# Side-chain edits in a minibinder against a bacterial HhH-GPD domain-containing protein

The target is a bacterial HhH-GPD domain-containing protein, and the sequence shown may cover just one domain. The binder is a 69-residue miniprotein. All structures and outcomes here come from computation rather than measurement.

Target sequence: MFPRIDENEIKNFRKSIIKWGKINSSYFPWRKTHNKWHALVSEIMLQRTNANQVLPVYKEFCKKYKKPEDLLKCKRERLFKKLGLHWREKQIIKLAKYLTGKDIPKSKANLLKLPAVGNYITSAYRSLHLEIRDVLIDSNIVRIFGRYFGFETDGETRRKKWFIQLAGKLTPKRKFREYNYALLDFSRIICKPKPKCQLCFLSKKCKYFKLIL

Starting binder: MSPRERHARALVRTFLEELQADGLVSPGGVVPEEHEERFVAYAREFYGYSEDEARRLFRKFAREILASQ

Predicted structure:
């Protein structure tokens, strides 16, 4: 069963998230890069690895590998080994081979053909780095929406048609980059697996918080 | 300590942790004035603290937390 959410509630949720995000934005360098190769690789590095662990690897990667071809030319250092990212190294090398002599595609369909690039990375790359509206969905987003709007979630929720439609309705047509970053930051800082509900600006209307009161 | 002060301490701790994670404040360091102003705005906007109270509680708890590192 999924919730019915009126348009005013949707608008208020968007505004609150963006407002909070403006004040609490993180300063990660991959958010500021103009290099699309670095941006795409950063999203791969961030899979199942927290930002603080990715940061030193990303910085060294960006110094050494300005474009996909650079990764293939040099004797590769043990850069990824320090962070336990061996399996990602293989995937990033596959990606570099695929992208040699090509521009990184912008369309969802063509991005999904790339090695190591699934639905989440496609949506993150497009919305966060290309300014093309797209809807972020991952386990963190599922957690936030399930708690706030009061529905059960599991490992399949992110693939359910009704959830994808809900996430789409909640994503604004403009400022979607700010909204998507704010959701990620909110999931990391406040609405964590062990949530800091006492510091949550959404607690007044949050269904999860009302249940634990 | 009062419930309001407990809330303020938790808010300051979370705020400092993010500054430190971003490399903007060293452990045991000093908070640049711009980040104090960010905290004051945040506390006013989202939690209804007055400017003077937010600044006072920030200085108090930031000093305590950074000194313990």
């Amino acid at each position: 069963m999924f919730p019915r959410i009126d348009e005013n509630e949707i608008k208020n949720f968007r505004k609150s998230i963006i407002k909070w995000g403006k004040i609490n934005s993180s300063y990660f360098p991959w958010r500021k890069t103009h290099n699309k190769w670095h941006a795409l690789v950063s999203e791969i590095m961030l899979q199942r690895t927290n930002a603080n662990q990715v940061l030193p690897v990303y910085k060294e990667f960006c110094k050494k590998y300005k474009k996909p071809e650079d990764l293939l030319k040099c004797k590769r250092e043990r850069l990824f080994k320090k962070l336990g990212l061996h399996w990602r190294e293989k995937q990033i090398i596959k990606l570099a081979k695929y992208l040699t002599g090509k521009d990184i595609p912008k369309s969802k369909a063509n991005l999904l053909k790339l090695p190591a690039v699934g639905n989440y990375i496609t949506s993150a790359y497009r919305s966060l780095h290309l300014e093309i509206r797209d809807v972020l969905i991952d386990s963190n987003i599922v957690r936030i929406f399930g708690r706030y709007f009061g529905f059960e979630t599991d490992g399949e929720t992110r693939r359910k048609k009704w959830f994808i439609q809900l996430a789409g309705k909640l994503t604004p047509k403009r400022k979607f980059r700010e909204y998507n970053y704010a959701l990620l930051d909110f999931s990391r800082i406040i609405c964590k697996p062990k949530p800091k509900c006492q510091l949550c600006f959404l607690s007044k209307k949050c269904k999860y918080f009302k249940l634990i009161l | 300590m009062s419930p309001r002060e407990r809330h303020a301490r938790a808010l300051v701790r979370t705020f400092l942790e993010e500054l430190q994670a971003d490399g903007l404040v060293s452990p045991g360091g000093v908070v640049p004035e711009e980040h104090e102003e960010r905290f004051v705005a945040y506390a006013r906007e989202f939690y209804g603290y007055s400017e003077d109270e937010a600044r006072r509680l920030f200085r108090k708890f930031a000093r305590e937390i950074l000194a313990s590192q």

The target site includes a helix bearing Lys19, Trp20, Ile23 and Asn24, followed by a loop from Ser25 to Phe28. Another target helix contributes Arg188 and Ile189, and a later loop adds Lys196, Gln198, Leu199 and Phe201. The binder meets this surface with its first two helices.

Each step edits the parent sequence, meaning the best binder so far, and is compared with it.

## Step 1: Tyr42 to Leu

Changing Tyr42 to Leu in helix 2 makes predicted binding stronger. The tyrosine hydrogen-bonds to target Trp20 and lies against Trp20, Ile23 and Asn24. Leucine keeps only the last two partners, while binder Arg38 gains a hydrogen bond to the backbone of target Ser25. The smaller side chain may let the helix settle more comfortably. The edit is carried forward.

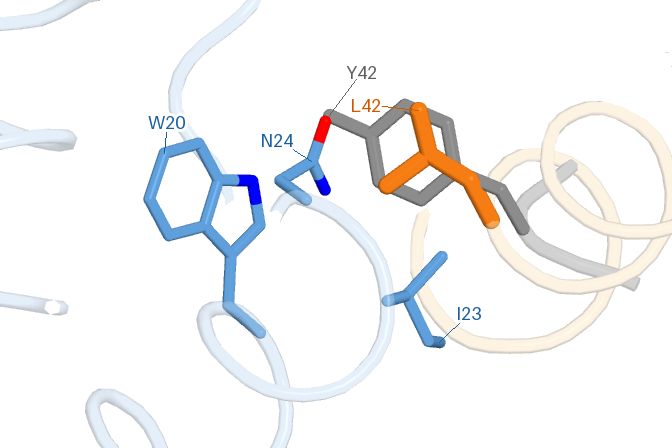
Tyr42 to Leu, with the old side chain in gray, the new one in orange, and target Trp20, Ile23 and Asn24 in blue. These views use one predicted model apiece and draw its polar contacts as dashes; only those that persist from model to model count as bonds in the text.

## Step 2: Ala10 to Tyr, Thr14 to Asn

With Ala10 to Tyr and Thr14 to Asn in helix 1, predicted affinity falls sharply. In the parent sequence, Ala10 rests on target Leu199 and Thr14 hydrogen-bonds to target Lys196. The variant cannot be placed reliably, so its contacts are unknown. A ring may be too bulky at position 10, and asparagine is a poor helix former, but the two effects cannot be separated. Neither edit is kept.

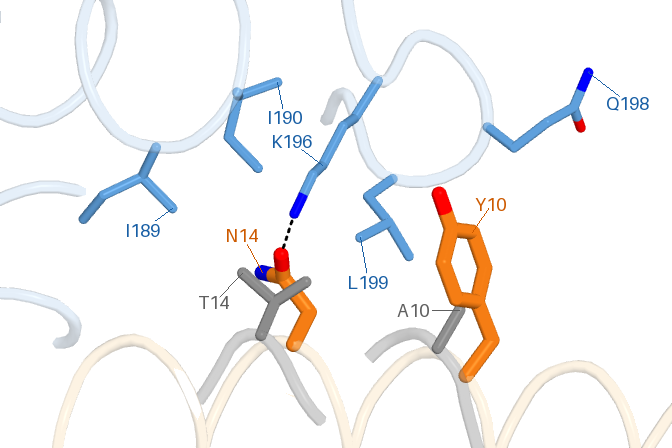
Ala10 to Tyr and Thr14 to Asn, near target Ile189, Lys196 and Leu199.

## Step 3: Thr14 to Ala

Thr14 to Ala weakens predicted binding. The hydrogen bond to target Lys196 disappears, and alanine only grazes target Leu199. Its methyl group apparently offers too little in exchange, so threonine stays.

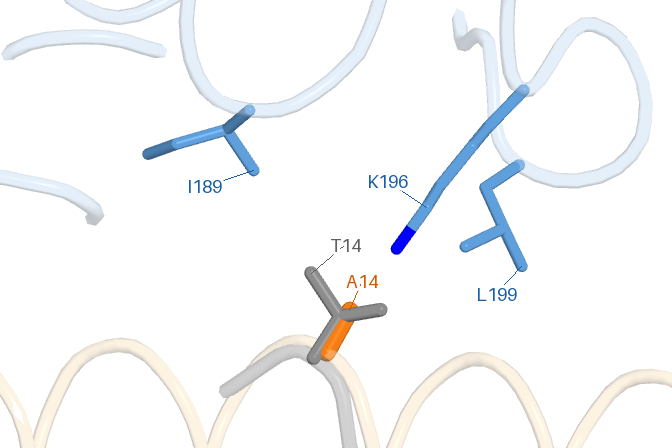
Thr14 to Ala, with target Ile189, Lys196 and Leu199.

## Step 4: Thr14 to Leu, Ala21 to Arg, Leu24 to Tyr

Combining Thr14 to Leu and Ala21 to Arg in helix 1 with Leu24 to Tyr in the following loop greatly improves the modelled interface. Leu14 trades threonine's hydrogen bond for packing against target Ile189, Lys196 and Leu199, whose aliphatic carbons suit a nonpolar partner.

Ala21 scarcely reaches the target, whereas Arg21 lies against target Phe28 and Asn52 and hydrogen-bonds to the Tyr27 backbone, although it approaches the like charge of target Arg188. Tyr24 has less contact with target Tyr27 than leucine does. The contacts suggest that positions 14 and 21 supply the gain, but this step isolates neither. All three edits enter the parent sequence.

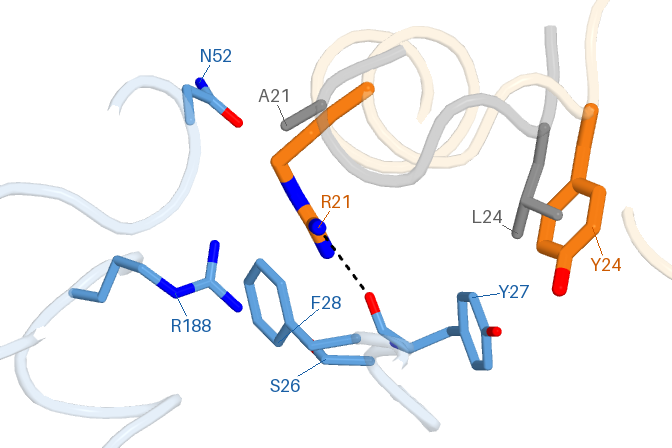
Ala21 to Arg and Leu24 to Tyr, near target Tyr27, Phe28, Asn52 and Arg188.

## Step 5: Glu18 to Asp

Shortening Glu18 to Asp in helix 1 makes predicted binding much weaker. Both acids form a salt bridge with target Arg188, but aspartate loses the packing against target Ile189 and hydrogen-bonds to target Ser26 instead. Glutamate's extra methylene probably gives a better combination of reach and nonpolar contact, and Glu18 is retained.

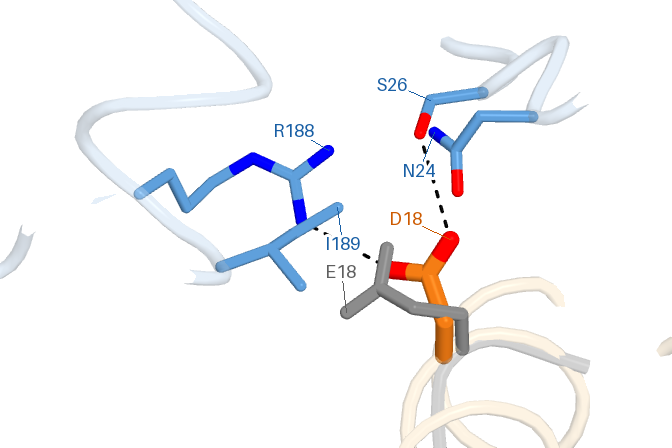
Glu18 to Asp, with target Ser26, Arg188 and Ile189.

## Step 6: Ala10 to Arg, Arg21 to Ala, Leu42 to Tyr

When Ala10 to Arg, Arg21 to Ala and Leu42 to Tyr are made together, the modelled interface deteriorates severely. In the parent sequence these positions meet target Leu199, the region around Phe28, and Ile23, respectively. No dependable arrangement emerges for the variant. Two edits restore starting residues and the third may crowd target Leu199, so any of them could contribute. All are discarded.

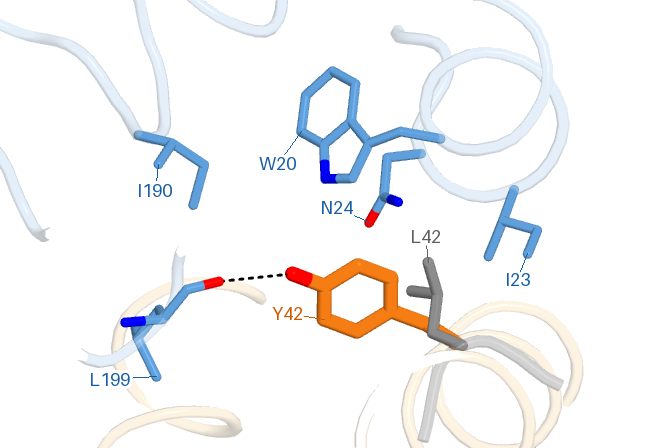
Leu42 to Tyr, near target Trp20, Ile23 and Asn24.

## Step 7: Leu11 to Tyr

Leu11 to Tyr in helix 1 causes a large fall in predicted affinity. Either side chain contacts target Leu199, but binder His7 loses its hydrogen bond to the backbone of target Gln198. The larger ring may displace this end of the helix. Leucine remains.

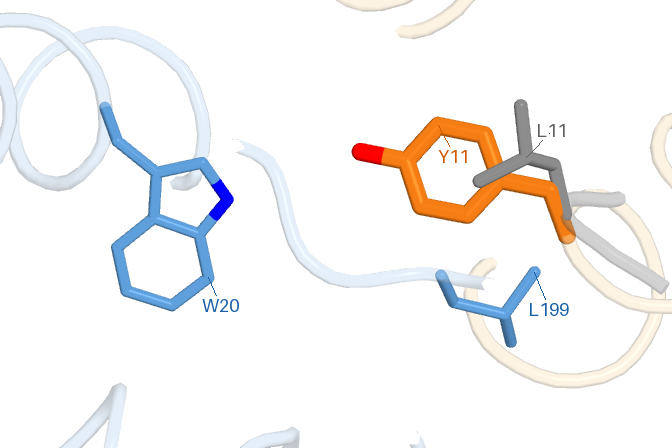
Leu11 to Tyr, with target Trp20 and Leu199.

## Step 8: Glu45 to Asp

Glu45 to Asp in helix 2 leaves predicted binding essentially unchanged. Aspartate gives up contact with target Ile23 but preserves both the packing and the salt bridge with target Lys19. Length seems to matter little here, perhaps because the flexible lysine can follow either acid. The parent sequence keeps glutamate.

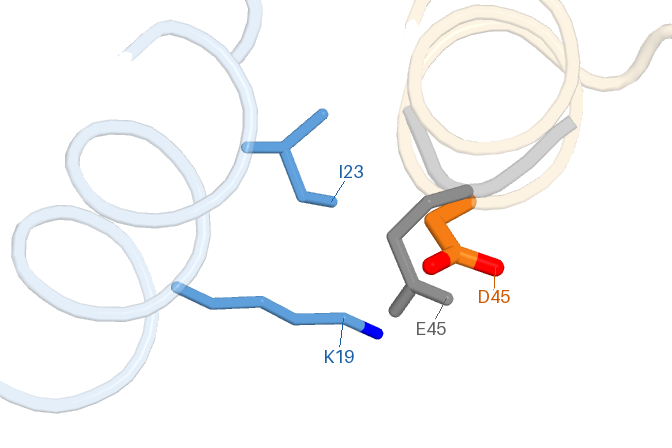
Glu45 to Asp, with target Lys19 and Ile23.

## Step 9: Tyr24 to Trp, Arg38 to Gln, Leu42 to Phe

Tyr24 to Trp, Arg38 to Gln and Leu42 to Phe together give far weaker predicted binding. Beforehand, Tyr24 brushes target Tyr27, Arg38 hydrogen-bonds to the backbone of target Ile23 and Asn24, and Leu42 rests on target Ile23. The variant's placement is too uncertain to interpret. Glutamine may lack the reach for those bonds, or the larger rings may fit poorly. None of the edits is adopted.

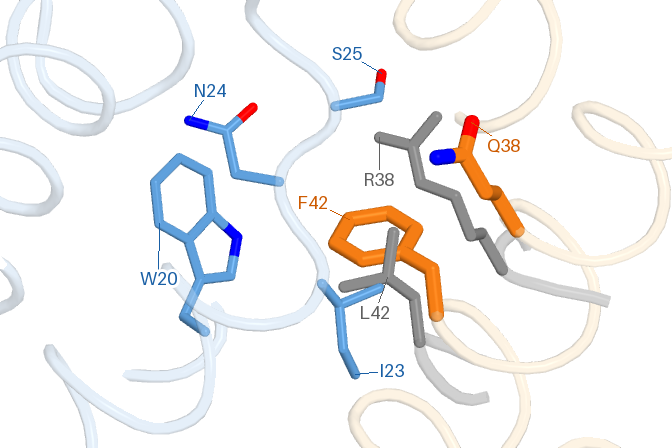
Arg38 to Gln and Leu42 to Phe, with target Trp20, Ile23, Asn24 and Ser25.

## Step 10: His35 to Leu

After His35 to Leu in helix 2, predicted affinity drops steeply. Neither residue touches the target consistently, and binder Arg38 even gains packing against target Ile23. The contacts do not explain this result. Histidine stays.

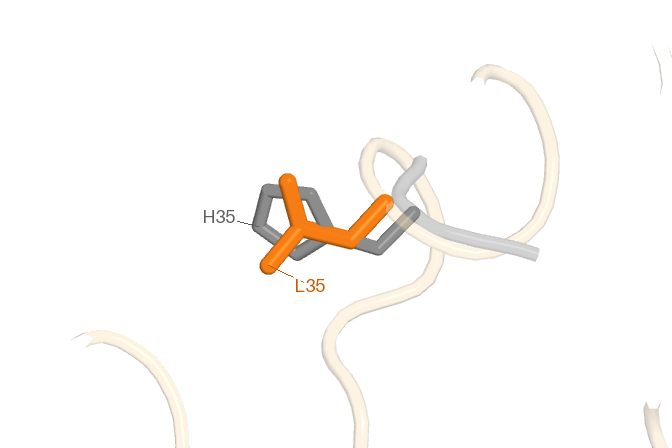
His35 to Leu, with no target residue near enough to be drawn.

## Step 11: Arg6 to Glu, Ala41 to Leu

With Arg6 to Glu in helix 1 and Ala41 to Leu in helix 2, predicted affinity rises. Position 6 has no stable target contact in either form. Ala41 hardly reaches target Ile23, whereas leucine packs against it. Covering more of that hydrophobic side chain is a plausible cause, although the charge reversal at position 6 may also contribute. Both edits are carried forward.

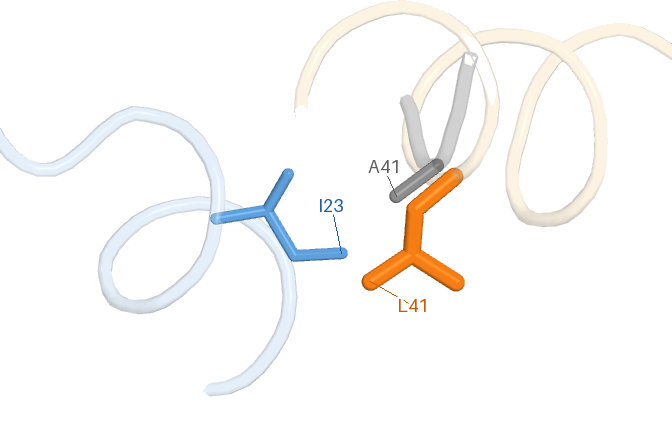
Ala41 to Leu, beside target Ile23.

## Step 12: Leu14 to Thr, Asp22 to Gln

Pairing Leu14 to Thr with Asp22 to Gln in helix 1 weakens predicted binding. Threonine recovers the hydrogen bond to target Lys196 and still touches Leu199, but loses the packing against target Ile189 and Lys196. Gln22 keeps aspartate's hydrogen bond to the target Tyr27 backbone, while its packing moves from Tyr27 to Ser26 and Phe28.

Binder Arg21 loses its contacts with target Tyr27 and Phe28, possibly through competition with glutamine, and binder Tyr47 leaves target Phe201. Gains elsewhere, including a salt bridge from binder Glu17 to target Lys196, apparently do not compensate. Either edit could be responsible, and neither is kept.

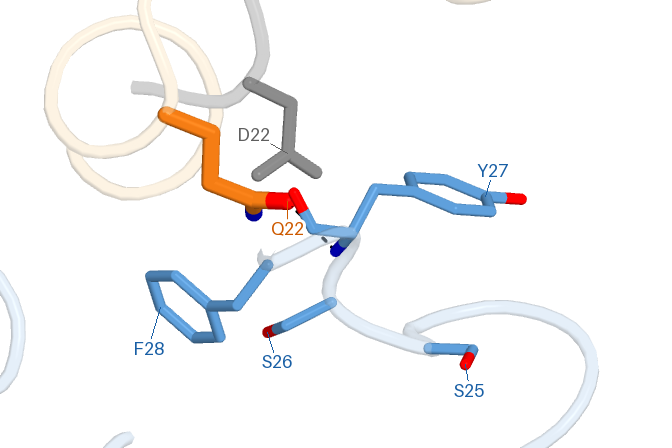
Asp22 to Gln, with target Ser25, Ser26, Tyr27 and Phe28.

## Step 13: Arg38 to Asn, Phe46 to Arg

Under Arg38 to Asn and Phe46 to Arg in helix 2, the modelled interface deteriorates greatly. In the parent sequence, Arg38 bonds to the target backbone at Ile23 and Asn24, and Phe46 sits among target Lys19, Trp20 and Phe201. The variant yields no trustworthy complex. Asparagine may be too short, and arginine at position 46 would bring a positive charge into a largely nonpolar patch beside a lysine. Both edits are dropped, with their separate effects unresolved.

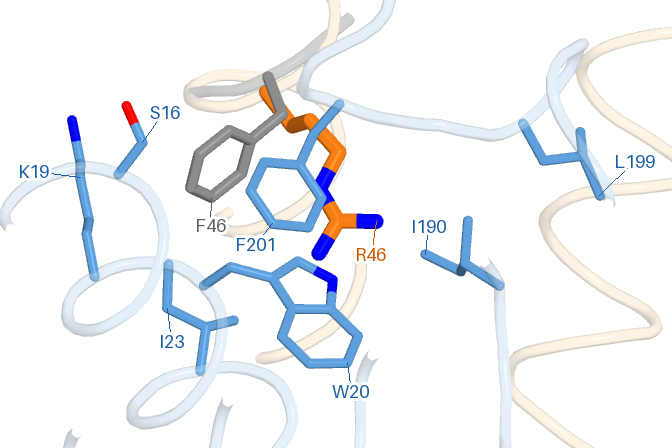
Phe46 to Arg, with the variant overlaid on the parent sequence's pose, near target Lys19, Trp20, Ile23 and Phe201.

## Step 14: Glu18 to Asp

Glu18 to Asp, now in a parent sequence carrying Glu6 and Leu41, lowers predicted affinity. As in step 5, the salt bridge to target Arg188 survives, while a hydrogen bond to Ser26 replaces the packing against Ile189. The penalty is smaller here, but both backgrounds favor glutamate, which stays.

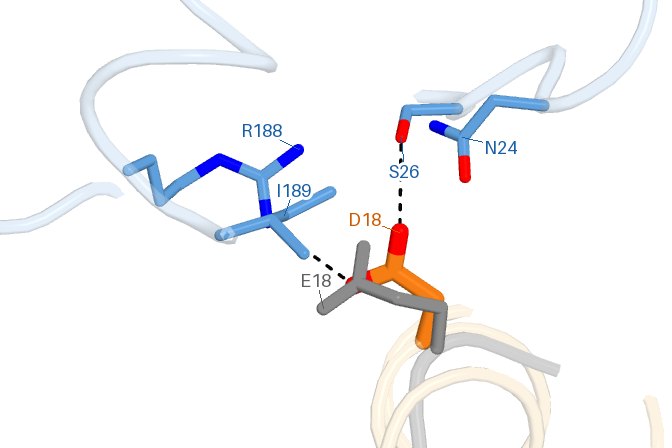
Glu18 to Asp, with target Asn24, Ser26, Arg188 and Ile189.

## Step 15: Leu14 to Thr, Glu18 to Asp, Arg21 to Ala

Leu14 to Thr, Glu18 to Asp and Arg21 to Ala jointly make predicted binding far weaker. Thr14 again exchanges packing for a hydrogen bond to target Lys196. Asp18 bonds to target Ser26 and Arg188, this time retaining contact with Ile189. Ala21 loses the bond to the target Tyr27 backbone and only skims Phe28, Asn52 and Leu55. Shortening three side chains on one helix probably loosens its fit, though their individual shares are unknown. The parent sequence stands.

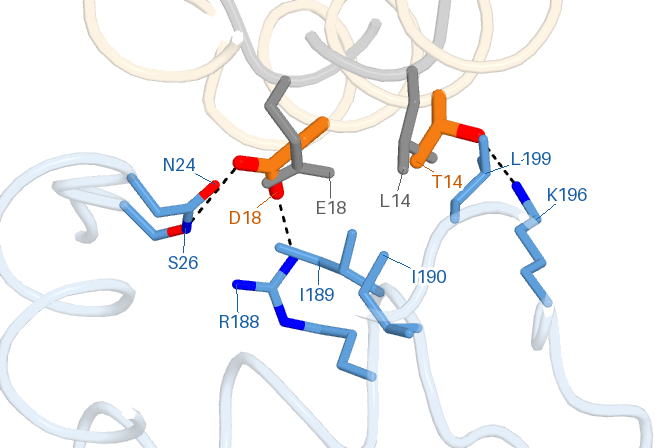
Leu14 to Thr and Glu18 to Asp, near target Ser26, Arg188, Ile189, Lys196 and Leu199.

## The final design

The best design is the one from step 11, whose predicted binding is far stronger than that of the starting binder. It carries Arg6 to Glu, Thr14 to Leu, Ala21 to Arg, Leu24 to Tyr, Ala41 to Leu and Tyr42 to Leu.

Final binder: MSPREEHARALVRLFLEELQRDGYVSPGGVVPEEHEERFVLLAREFYGYSEDEARRLFRKFAREILASQ

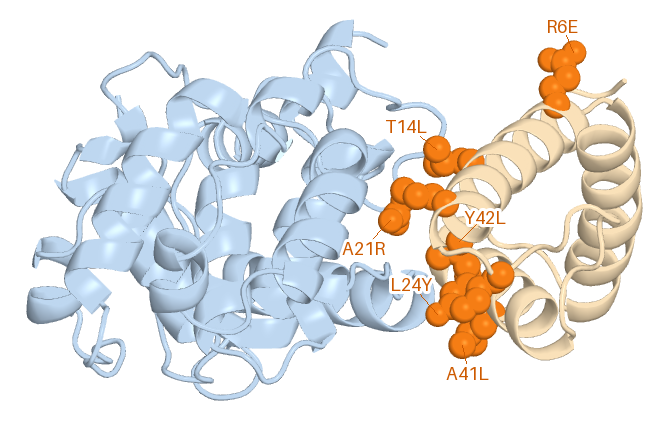
The final complex, with the target in pale blue, the binder in pale orange, and side chains that differ from the start as orange spheres.

## What this target wants from a binder

On binder helix 1, the predictions favor glutamate at position 18, long enough to pair with target Arg188 while lying against Ile189. They also favor leucine at 14, against target Ile189, Lys196 and Leu199, and arginine at 21, reaching target Tyr27 and Phe28, although the evidence for these two comes from combined edits.

On helix 2, the favored design covers target Ile23 with leucines at 41 and 42, bonds to the neighboring target backbone through Arg38, and sets the aromatic Phe46 and Tyr47 against the patch formed by target Trp20, Leu199 and Phe201. Either acid serves at position 45, opposite target Lys19.

The predictions disfavor tyrosine at binder positions 11 and 42, alanine at 14, aspartate at 18, and leucine at 35, even though that position has no steady target contact. Variants that enlarge Ala10 or replace Arg38 or Phe46 also fare badly, though always in company with other edits.